Mutating a nanobody against Cas2

The target was the CRISPR-associated endoribonuclease Cas2: MKNMRCIYVVYDIQDDGLRSNLANILLFYGLHRVQYSVFNGLISMEDKYNLLREINSLSIGKEDKIHIFDLCKNCMSNAIMIGKIDEGKEHIIF

The starting nanobody, numbered sequentially like the target, was: EVQLVESGGGLVQPGGSLRLSCAASGFTFSIYAMAWFRQAPGKEREFVAESDRDGRIEYGASVVGRFTMSRDDSKNTVYLQMNSLRAEDTAVYYCAAVHLILIGGKLIYWGQGTLVTVSS

Folding the sequences together gives this model.
């Protein structure tokens, strides 16, 4: 059985094309957009490392930032989300 | 430059034990997550164990209770103690390092691997 990880990806990417490419990579791995530049979801540990490899292959600019949070399920189940939850889907369920 | 060198692989009988080492050089060990993966012929790499920078360790379901990972930050080395080995543990074992704070450069480093064969 695969180990599932609760992943948040938060980014600030200036180039529109690169930003769209990153978003498409995150969607491919089954993460869901929760804010303009924030994705989260459950992925296997194997997929986490594959995702990291794909992100590392991006040519981000010197002012660009990508933060990736690998959280335990209990940590994520206690997250507080205030405001509208677009698409209201499984990306919050752990 | 960051380098990871695995060692300790070999041929071992079922039920036996083996200890793998991964020596890291070229970076400050305490800002990396360290991991072991394995790849059997014809299969994708499988997660074995990961140690975060605080020393918390997660194990793959197929090895929990049999394998023990440890890290020695003073020696820039991680270990994988493999006990109660089974034929399905046969694989090339890879060490990995994930840079936790990347401003530029490479996010993840892989070693070249060490072969473990579990056979009668």
């Amino acid at each position: 059985m695969k180990n599932m990880r609760c992943i948040y990806v938060v980014y600030d990417i200036q180039d529109d094309g690169l930003r769209s490419n990153l978003a498409n990579i995150l969607l491919f791995y089954g993460l869901h957009r929760v804010q303009y530049s924030v994705f989260n979801g459950l992925i296997s540990m194997e997929d986490k490392y594959n995702l990291l490899r794909e992100i590392n292959s991006l040519s981000i600019g010197k002012e660009d930032k990508i933060h990736i949070f690998d959280l335990c399920k209990n940590c994520m189940s206690n997250a507080i989300m205030i405001g509208k939850i677009d698409e209201g889907k499984e990306h919050i369920i752990f | 430059e960051v380098q990871l060198v695995e060692s300790g692989g070999g041929l071992v009988q079922p039920g036996g034990s083996l200890r793998l080492s991964c020596a890291a050089s070229g970076f400050t060990f305490s800002i990396y997550a360290m991991a072991w993966f394995r790849q059997a012929p014809g299969k994708e790499r499988e997660f074995v164990a990961e140690s975060d920078r605080d020393g918390r360790i997660e194990y793959g379901a197929s090895v929990v209770g049999r394998f023990t990972m440890s890290r020695d930050d003073s020696k820039n080395t991680v270990y994988l103690q493999m006990n109660s080995l089974r034929a399905e543990d046969t694989a090339v074992y890879y060490c990995a390092a994930v840079h936790l704070i990347l401003i530029g450069g490479k996010l993840i480093y892989w070693g070249q691997g060490t072969l473990v064969t579990v056979s009668s």

Every structure and binding outcome described here was computed, and none was measured.

Round 1 introduced E50→T, G105→A and L107→A into the nanobody, a combination predicted to be strongly deleterious. In the template, the best design so far, E50 of CDR2 formed a salt bridge with Cas2 K48, hydrogen-bonded to Y49 and packed against M45 and Y49. In CDR3, L107 lay against target L52 and N56, while G105 only grazed N56. The variant could not be placed reliably on the target, perhaps because it gave up both a charge pair and a hydrophobic contact.

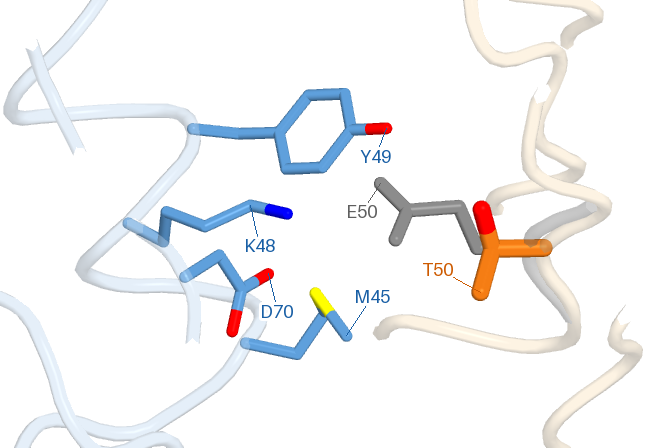
E50→T overlaid on the template's pose near target M45, K48, Y49 and D70, with the old side chain gray, the new one orange and target residues blue. Throughout, dashed lines are the polar contacts of just the one model drawn; the text follows the consensus of the predictions, so the two can differ.

Round 2 paired E50→L with K106→D and was also predicted to be strongly deleterious. No dependable complex emerged. Leucine could in principle pack against target M45 and Y49, but it cannot reproduce the glutamate's polar bonds. K106 of CDR3 had only brushed target N56, which made E50 the likelier cause, although the charge reversal may have mattered too.

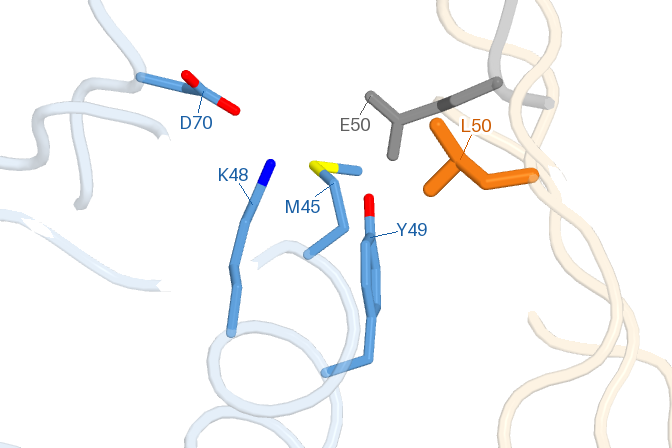
E50→L with target M45, K48, Y49 and D70.

In round 3, A35→Y, Y59→L and V98→I together were predicted to be highly deleterious. A35 of CDR1 and V98 of CDR3 both rested on target Y49, while Y59 of CDR2 bonded to target N3 through its backbone. With no trustworthy pose to inspect, I could only suspect that a tyrosine in place of the small A35 crowded Y49.

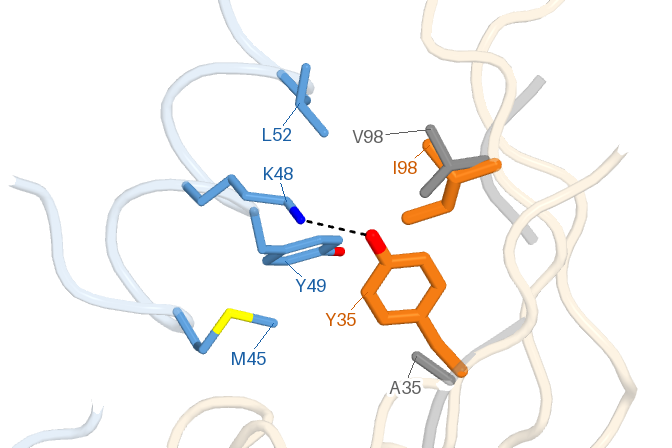
A35→Y and V98→I with target M45, K48, Y49 and L52.

Round 4 made Y59→V and G104→T, and the prediction was beneficial. V59 kept the backbone hydrogen bond to target N3, so that bond did not need the aromatic ring. Position 104 in CDR3 had no persistent target contact before or after, and the contacts left the gain unexplained. Both mutations entered the template.

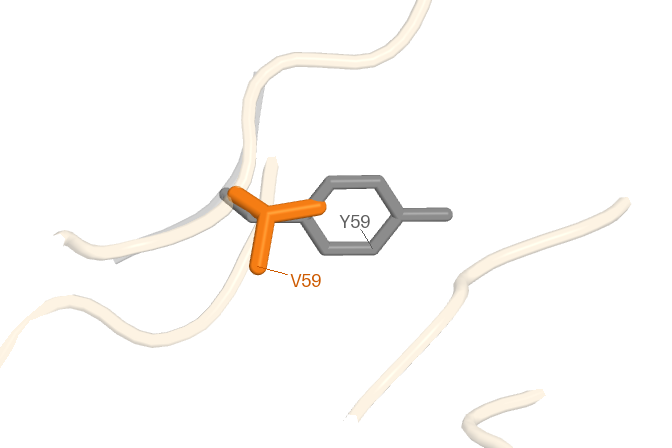
Y59→V, with no target residue near enough to be drawn.

A35→I, E50→I and I108→Y followed in round 5 and were predicted to be severely deleterious. I108 of CDR3 had packed against target Y49, L52 and R53, so all three mutations altered residues touching Y49. The model found no convincing pose. Crowding around that tyrosine and loss of the E50 salt bridge were both plausible causes.

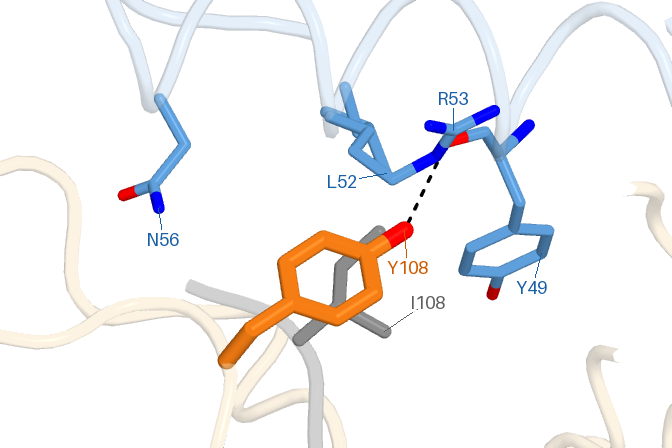
I108→Y with target Y49, L52, R53 and N56.

Round 6 changed CDR3 with V98→A, L102→R and I103→E, which were predicted to be beneficial. Where L102 had hardly reached target N56, R102 hydrogen-bonded to the backbone of I55, N56 and L58, packed against N56, I60 and I66, and made a main-chain hydrogen bond with I66. Arginine suits such a helix end, where backbone carbonyls tend to be free to accept hydrogen bonds. E103 lay against the oppositely charged target K65, whereas I103 had had no lasting partner, and A98 stayed on Y49.

Elsewhere, nanobody A96 gained contact with target Y49, and L100 packed on target L52 and paired its backbone with I68. Nanobody E58 stopped packing on target R5, and G105 lost a backbone bond to N56. CDR3 seemed to have settled along the edge of a target strand. R102 looked central, though it was not tested alone, and all three mutations were carried forward.

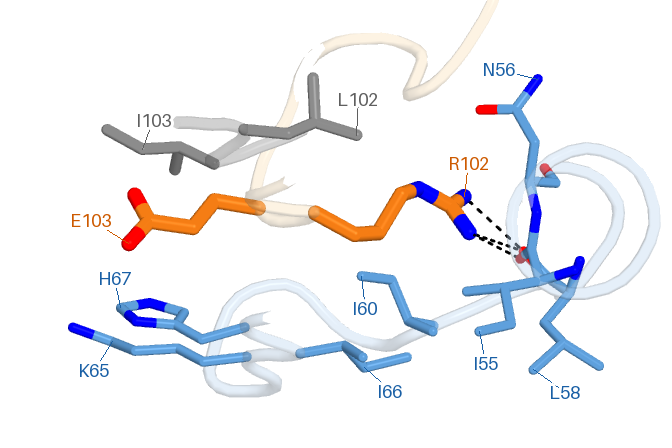
L102→R and I103→E, with the old binder overlaid on the new pose, beside target I55, N56, L58, I60, K65, I66 and H67.

For A33→F and I101→V in round 7, the predicted effect was neutral. A33 of CDR1 had skimmed target Y49, and the larger phenylalanine merely skimmed K48 and D70 as well. Valine at 101 packed on target H67 as isoleucine had. With little gained or lost, the template stayed unchanged.

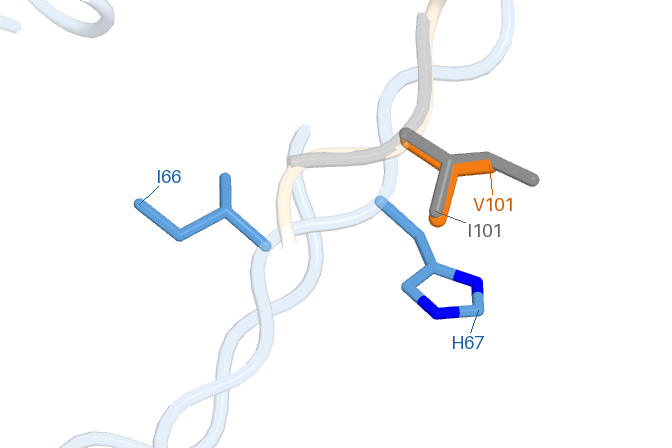
I101→V with target I66 and H67.

Round 8 tested L100→W with E103→F, a pair predicted to be deleterious. L100 had packed on target L52 and I68, but tryptophan lay against K48, Y49 and L52 and lost the backbone bond to I68. F103 made no lasting contact with target K65, and nanobody R102 let go of N56. The aromatic residues apparently loosened the loop's hold on the strand.

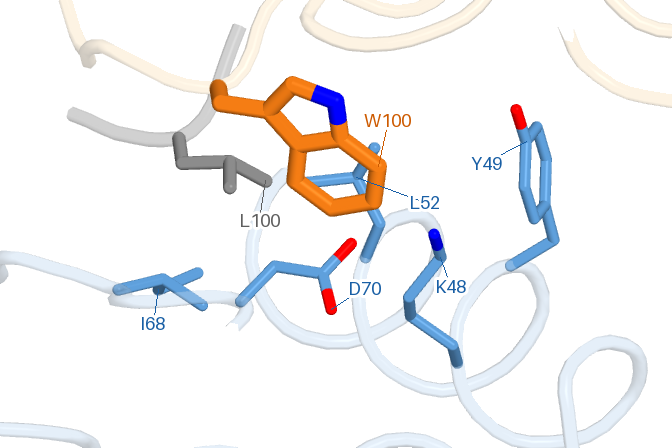
L100→W with target K48, Y49, L52, I68 and D70.

Round 9 combined E58→H and L107→M, with a deleterious predicted result. E58 of CDR2 had hydrogen-bonded to target N3 and formed a salt bridge with R5, which histidine only grazed. Nanobody V59 also lost its bond to N3, and A61 its packing on target M1. M107 kept the leucine's contacts with target L52, I55 and N56 and added I68, so the damage probably came from position 58.

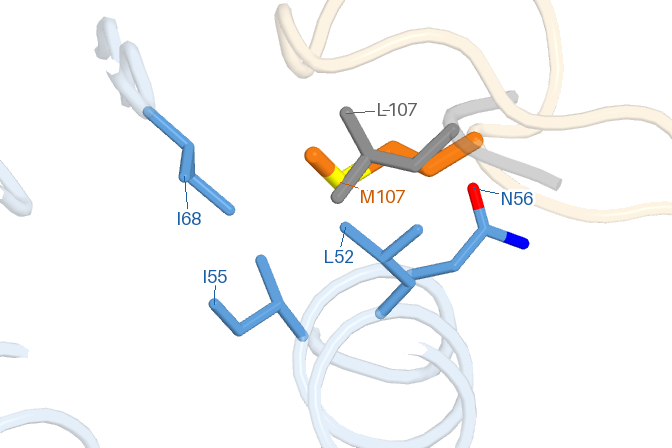
L107→M with target L52, I55, N56 and I68.

The mutations of round 10, L100→F and R102→P, were predicted to be deleterious. F100 packed on target K48, L52, I68 and D70 but lacked the backbone bond to I68. Proline has neither a guanidinium group nor a backbone NH to donate hydrogen bonds, and only a slight touch on target I66 remained of the arginine's network. Nanobody A61 also left target M1. Broader packing at 100 evidently did not make up for these losses.

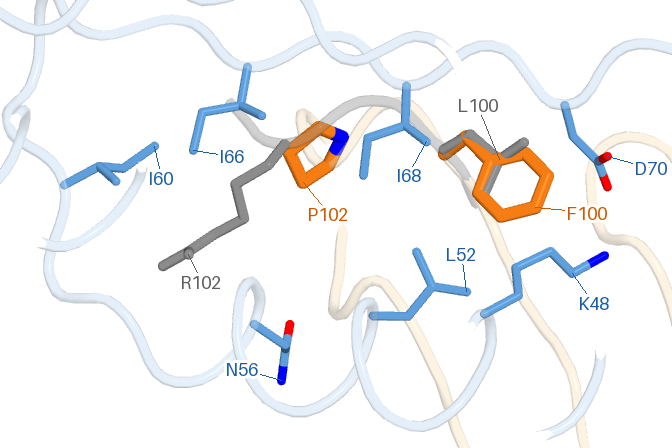
L100→F and R102→P with target K48, L52, N56, I60, I66, I68 and D70.

Round 11 brought in A33→W, E58→Y and R102→F, and the prediction was strongly deleterious. The complex could not be modelled with confidence. A33 had been peripheral, but the other mutations removed the salt bridge to target R5 and the side-chain bonds around N56, probably weakening two separate parts of the interface at once.

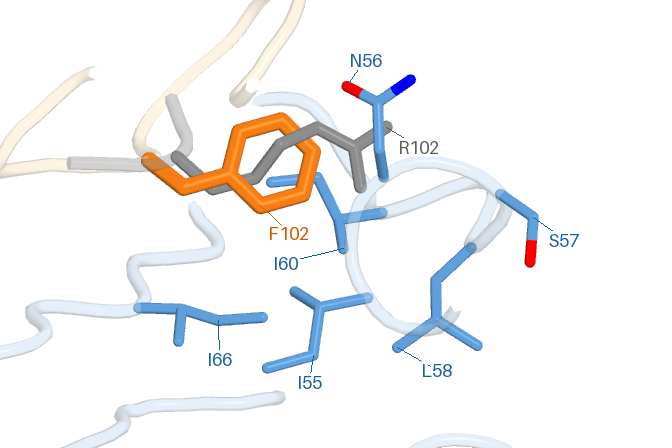
R102→F with target I55, N56, S57, L58, I60 and I66.

E50→D, R102→H and E103→S, in round 12, were predicted to be highly deleterious and gave no reliable pose. Aspartate kept the charge at 50 but may have been too short to reach target K48 and Y49. Histidine likewise lacked arginine's reach, and serine offered little to target K65. Their shares of the loss could not be separated.

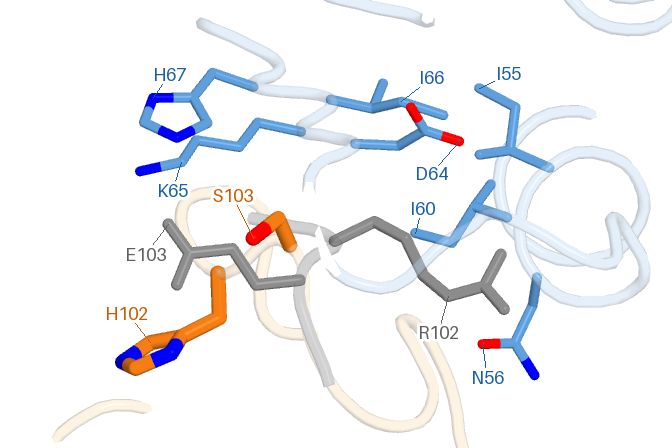
R102→H and E103→S overlaid on the template's pose near target I55, N56, I60, K65 and I66.

Round 13 tried E50→N, A98→L and L107→W, which were predicted to be severely deleterious. The nanobody's placement was again uncertain. Asparagine could not form the salt bridge with target K48, a sufficient suspect given the earlier rounds. Leucine beside target Y49 and tryptophan beside L52, I55 and N56 may also have fitted poorly.

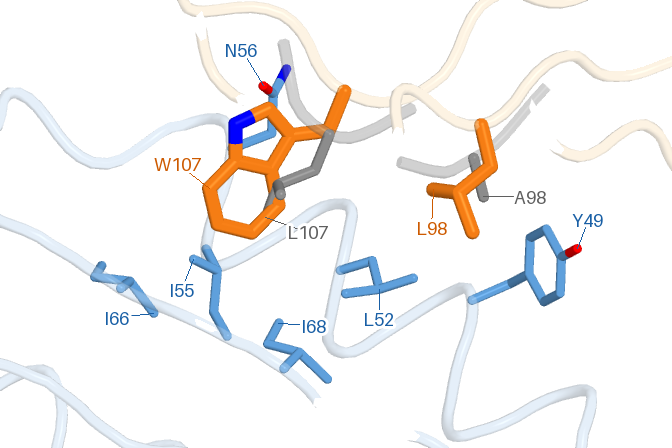
L107→W and A98→L with target Y49, L52, I55, N56, I66 and I68.

In round 14, A98→Y, L100→N and L107→Y were predicted to be neutral. Y98 hydrogen-bonded to target K48 and packed on K48, Y49 and L52, so a large residue could fit there in this setting. Y107 left target I55 but added a hydrogen bond to the L52 backbone, and G105 regained its bond to N56. Against that, N100 lost the leucine's hold on target L52 and I68, while nanobody E58, I101 and R102 lost packing on target N3, H67 and I60, respectively. Gains and losses seemed to cancel, and the template was retained.

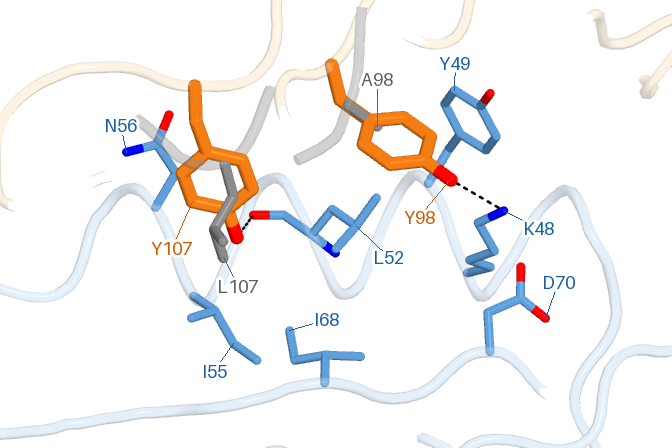
L107→Y and A98→Y with target K48, Y49, L52, I55, N56, I68 and D70.

Round 15 made K106→S, L107→W and I108→S, a set predicted to be strongly deleterious. These neighbors had covered Y49, L52, I55 and N56 on the target helix, and the variant had no credible pose. Serine would remove the hydrophobic packing at 108, and tryptophan may have exceeded the room at 107 that accommodated tyrosine.

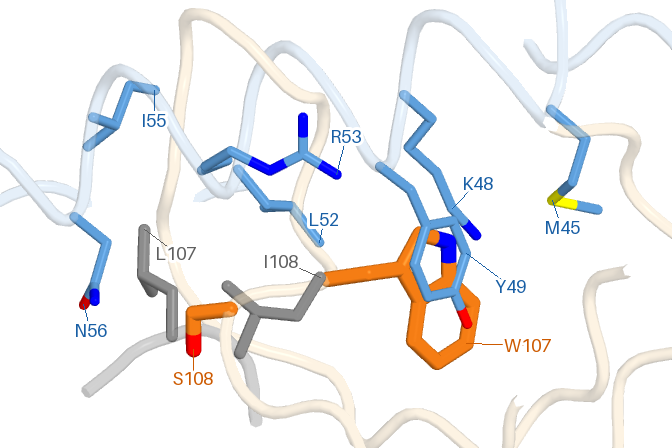
L107→W and I108→S overlaid on the template's pose near target Y49, L52, R53, I55 and N56.

A strongly deleterious outcome was predicted for round 16, which joined E58→L to L100→F. No secure pose was found. Leucine could not pair with target R5 or hydrogen-bond to N3 through its side chain, and F100 had already been seen without the backbone bond to target I68, so two anchors may have failed together.

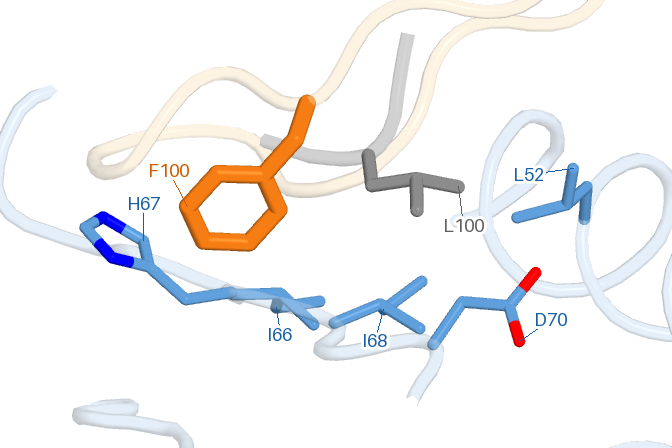
L100→F overlaid on the template's pose near target L52, I66, H67, I68 and D70.

Round 17 made R102→L and E103→I, restoring the starting residues, and was predicted to be deleterious. L102 kept the packing on target I60 and I66 and the main-chain bond to I66, but lost the hydrogen bonds to I55, N56 and L58. I103 fell away from target K65. Because A98 remained, this showed that the charged pair contributed to the prediction in its own right.

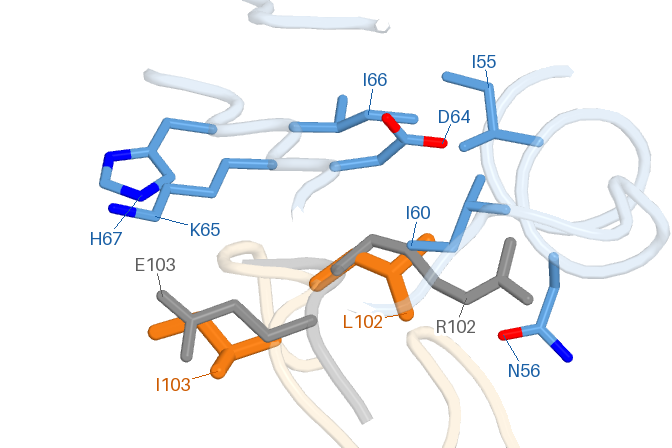
R102→L and E103→I with target I55, N56, I60, K65, I66 and H67.

In round 18 came E58→S and L100→I, predicted to be highly deleterious. The model could not settle on a pose. Serine gave up the salt bridge to target R5, and isoleucine, branching close to the backbone, may have sat less well against target L52 and I68.

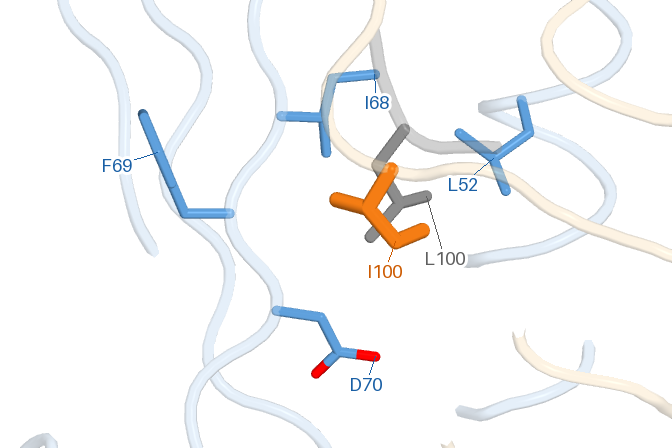
L100→I with target L52, I68, F69 and D70.

Round 19 combined K106→P with L107→M and was predicted to be beneficial. P106 only brushed target N56, where lysine had packed. M107 traded target L52 for I68 while keeping I55, N56 and the backbone bond to N56, and nanobody R102 gained packing on I55. Proline may have stiffened the loop while flexible methionine reached between helix and strand, though neither was tested alone. Both were kept, and their success supported E58→H as the liability in round 9.

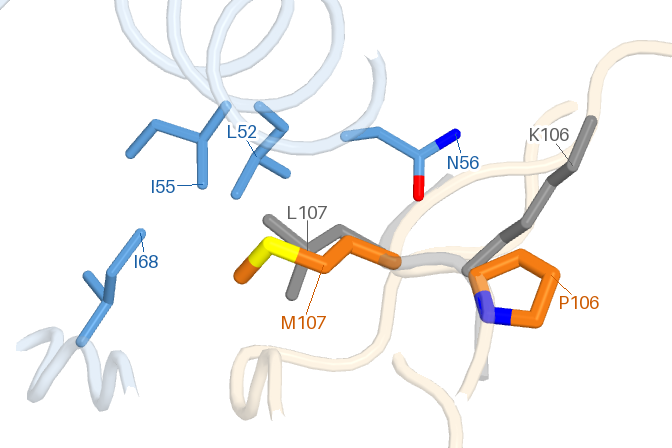
L107→M and K106→P with target L52, I55, N56 and I68.

That variant was the best overall. It carried Y59→V, V98→A, L102→R, I103→E, G104→T, K106→P and L107→M, had a confidently modelled interface, and was predicted to bind far better than the start.

Its sequence was: EVQLVESGGGLVQPGGSLRLSCAASGFTFSIYAMAWFRQAPGKEREFVAESDRDGRIEVGASVVGRFTMSRDDSKNTVYLQMNSLRAEDTAVYYCAAAHLIRETGPMIYWGQGTLVTVSS

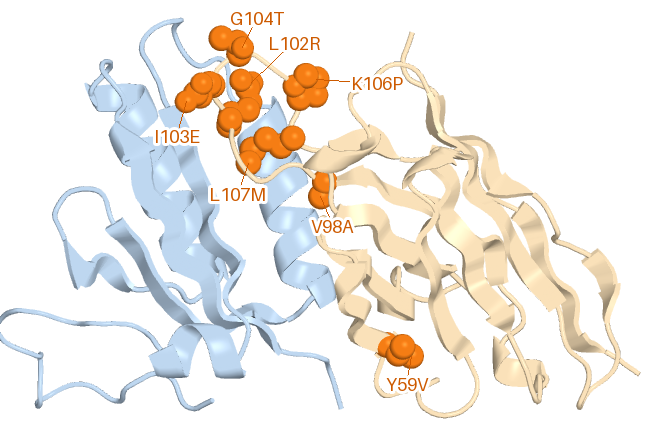
The whole final complex, with Cas2 pale blue, the nanobody pale orange and side chains that differ from the start as orange spheres.

Overall, the predictions favored a binder that covered the target helix from M45 to N56 and ran CDR3 along the strand from K65 to I68. Target Y49 was the hub, surrounded by nanobody F37, I108 and W110 and by alanines at 35, 96 and 98, with F47 nearby on target M45 and E46. Glutamate was favored at 50 and 58, facing target K48 and R5. Every variant replacing either fared worse, although each carried other mutations, and E50 was favored despite the like charge of nearby target D70.

In CDR3, the predictions favored leucine at 100 against target L52 and I68, arginine at 102 to bond to the backbone at the helix end, glutamate at 103 beside target K65, and methionine at 107 following proline at 106. Positions 33, 59 and 101 tolerated some change. The changes to avoid, on this computed evidence, were removing either CDR2 glutamate or R102, enlarging A35, placing aromatics at 100 or tryptophan at 107, and replacing the aliphatic side chain at 108.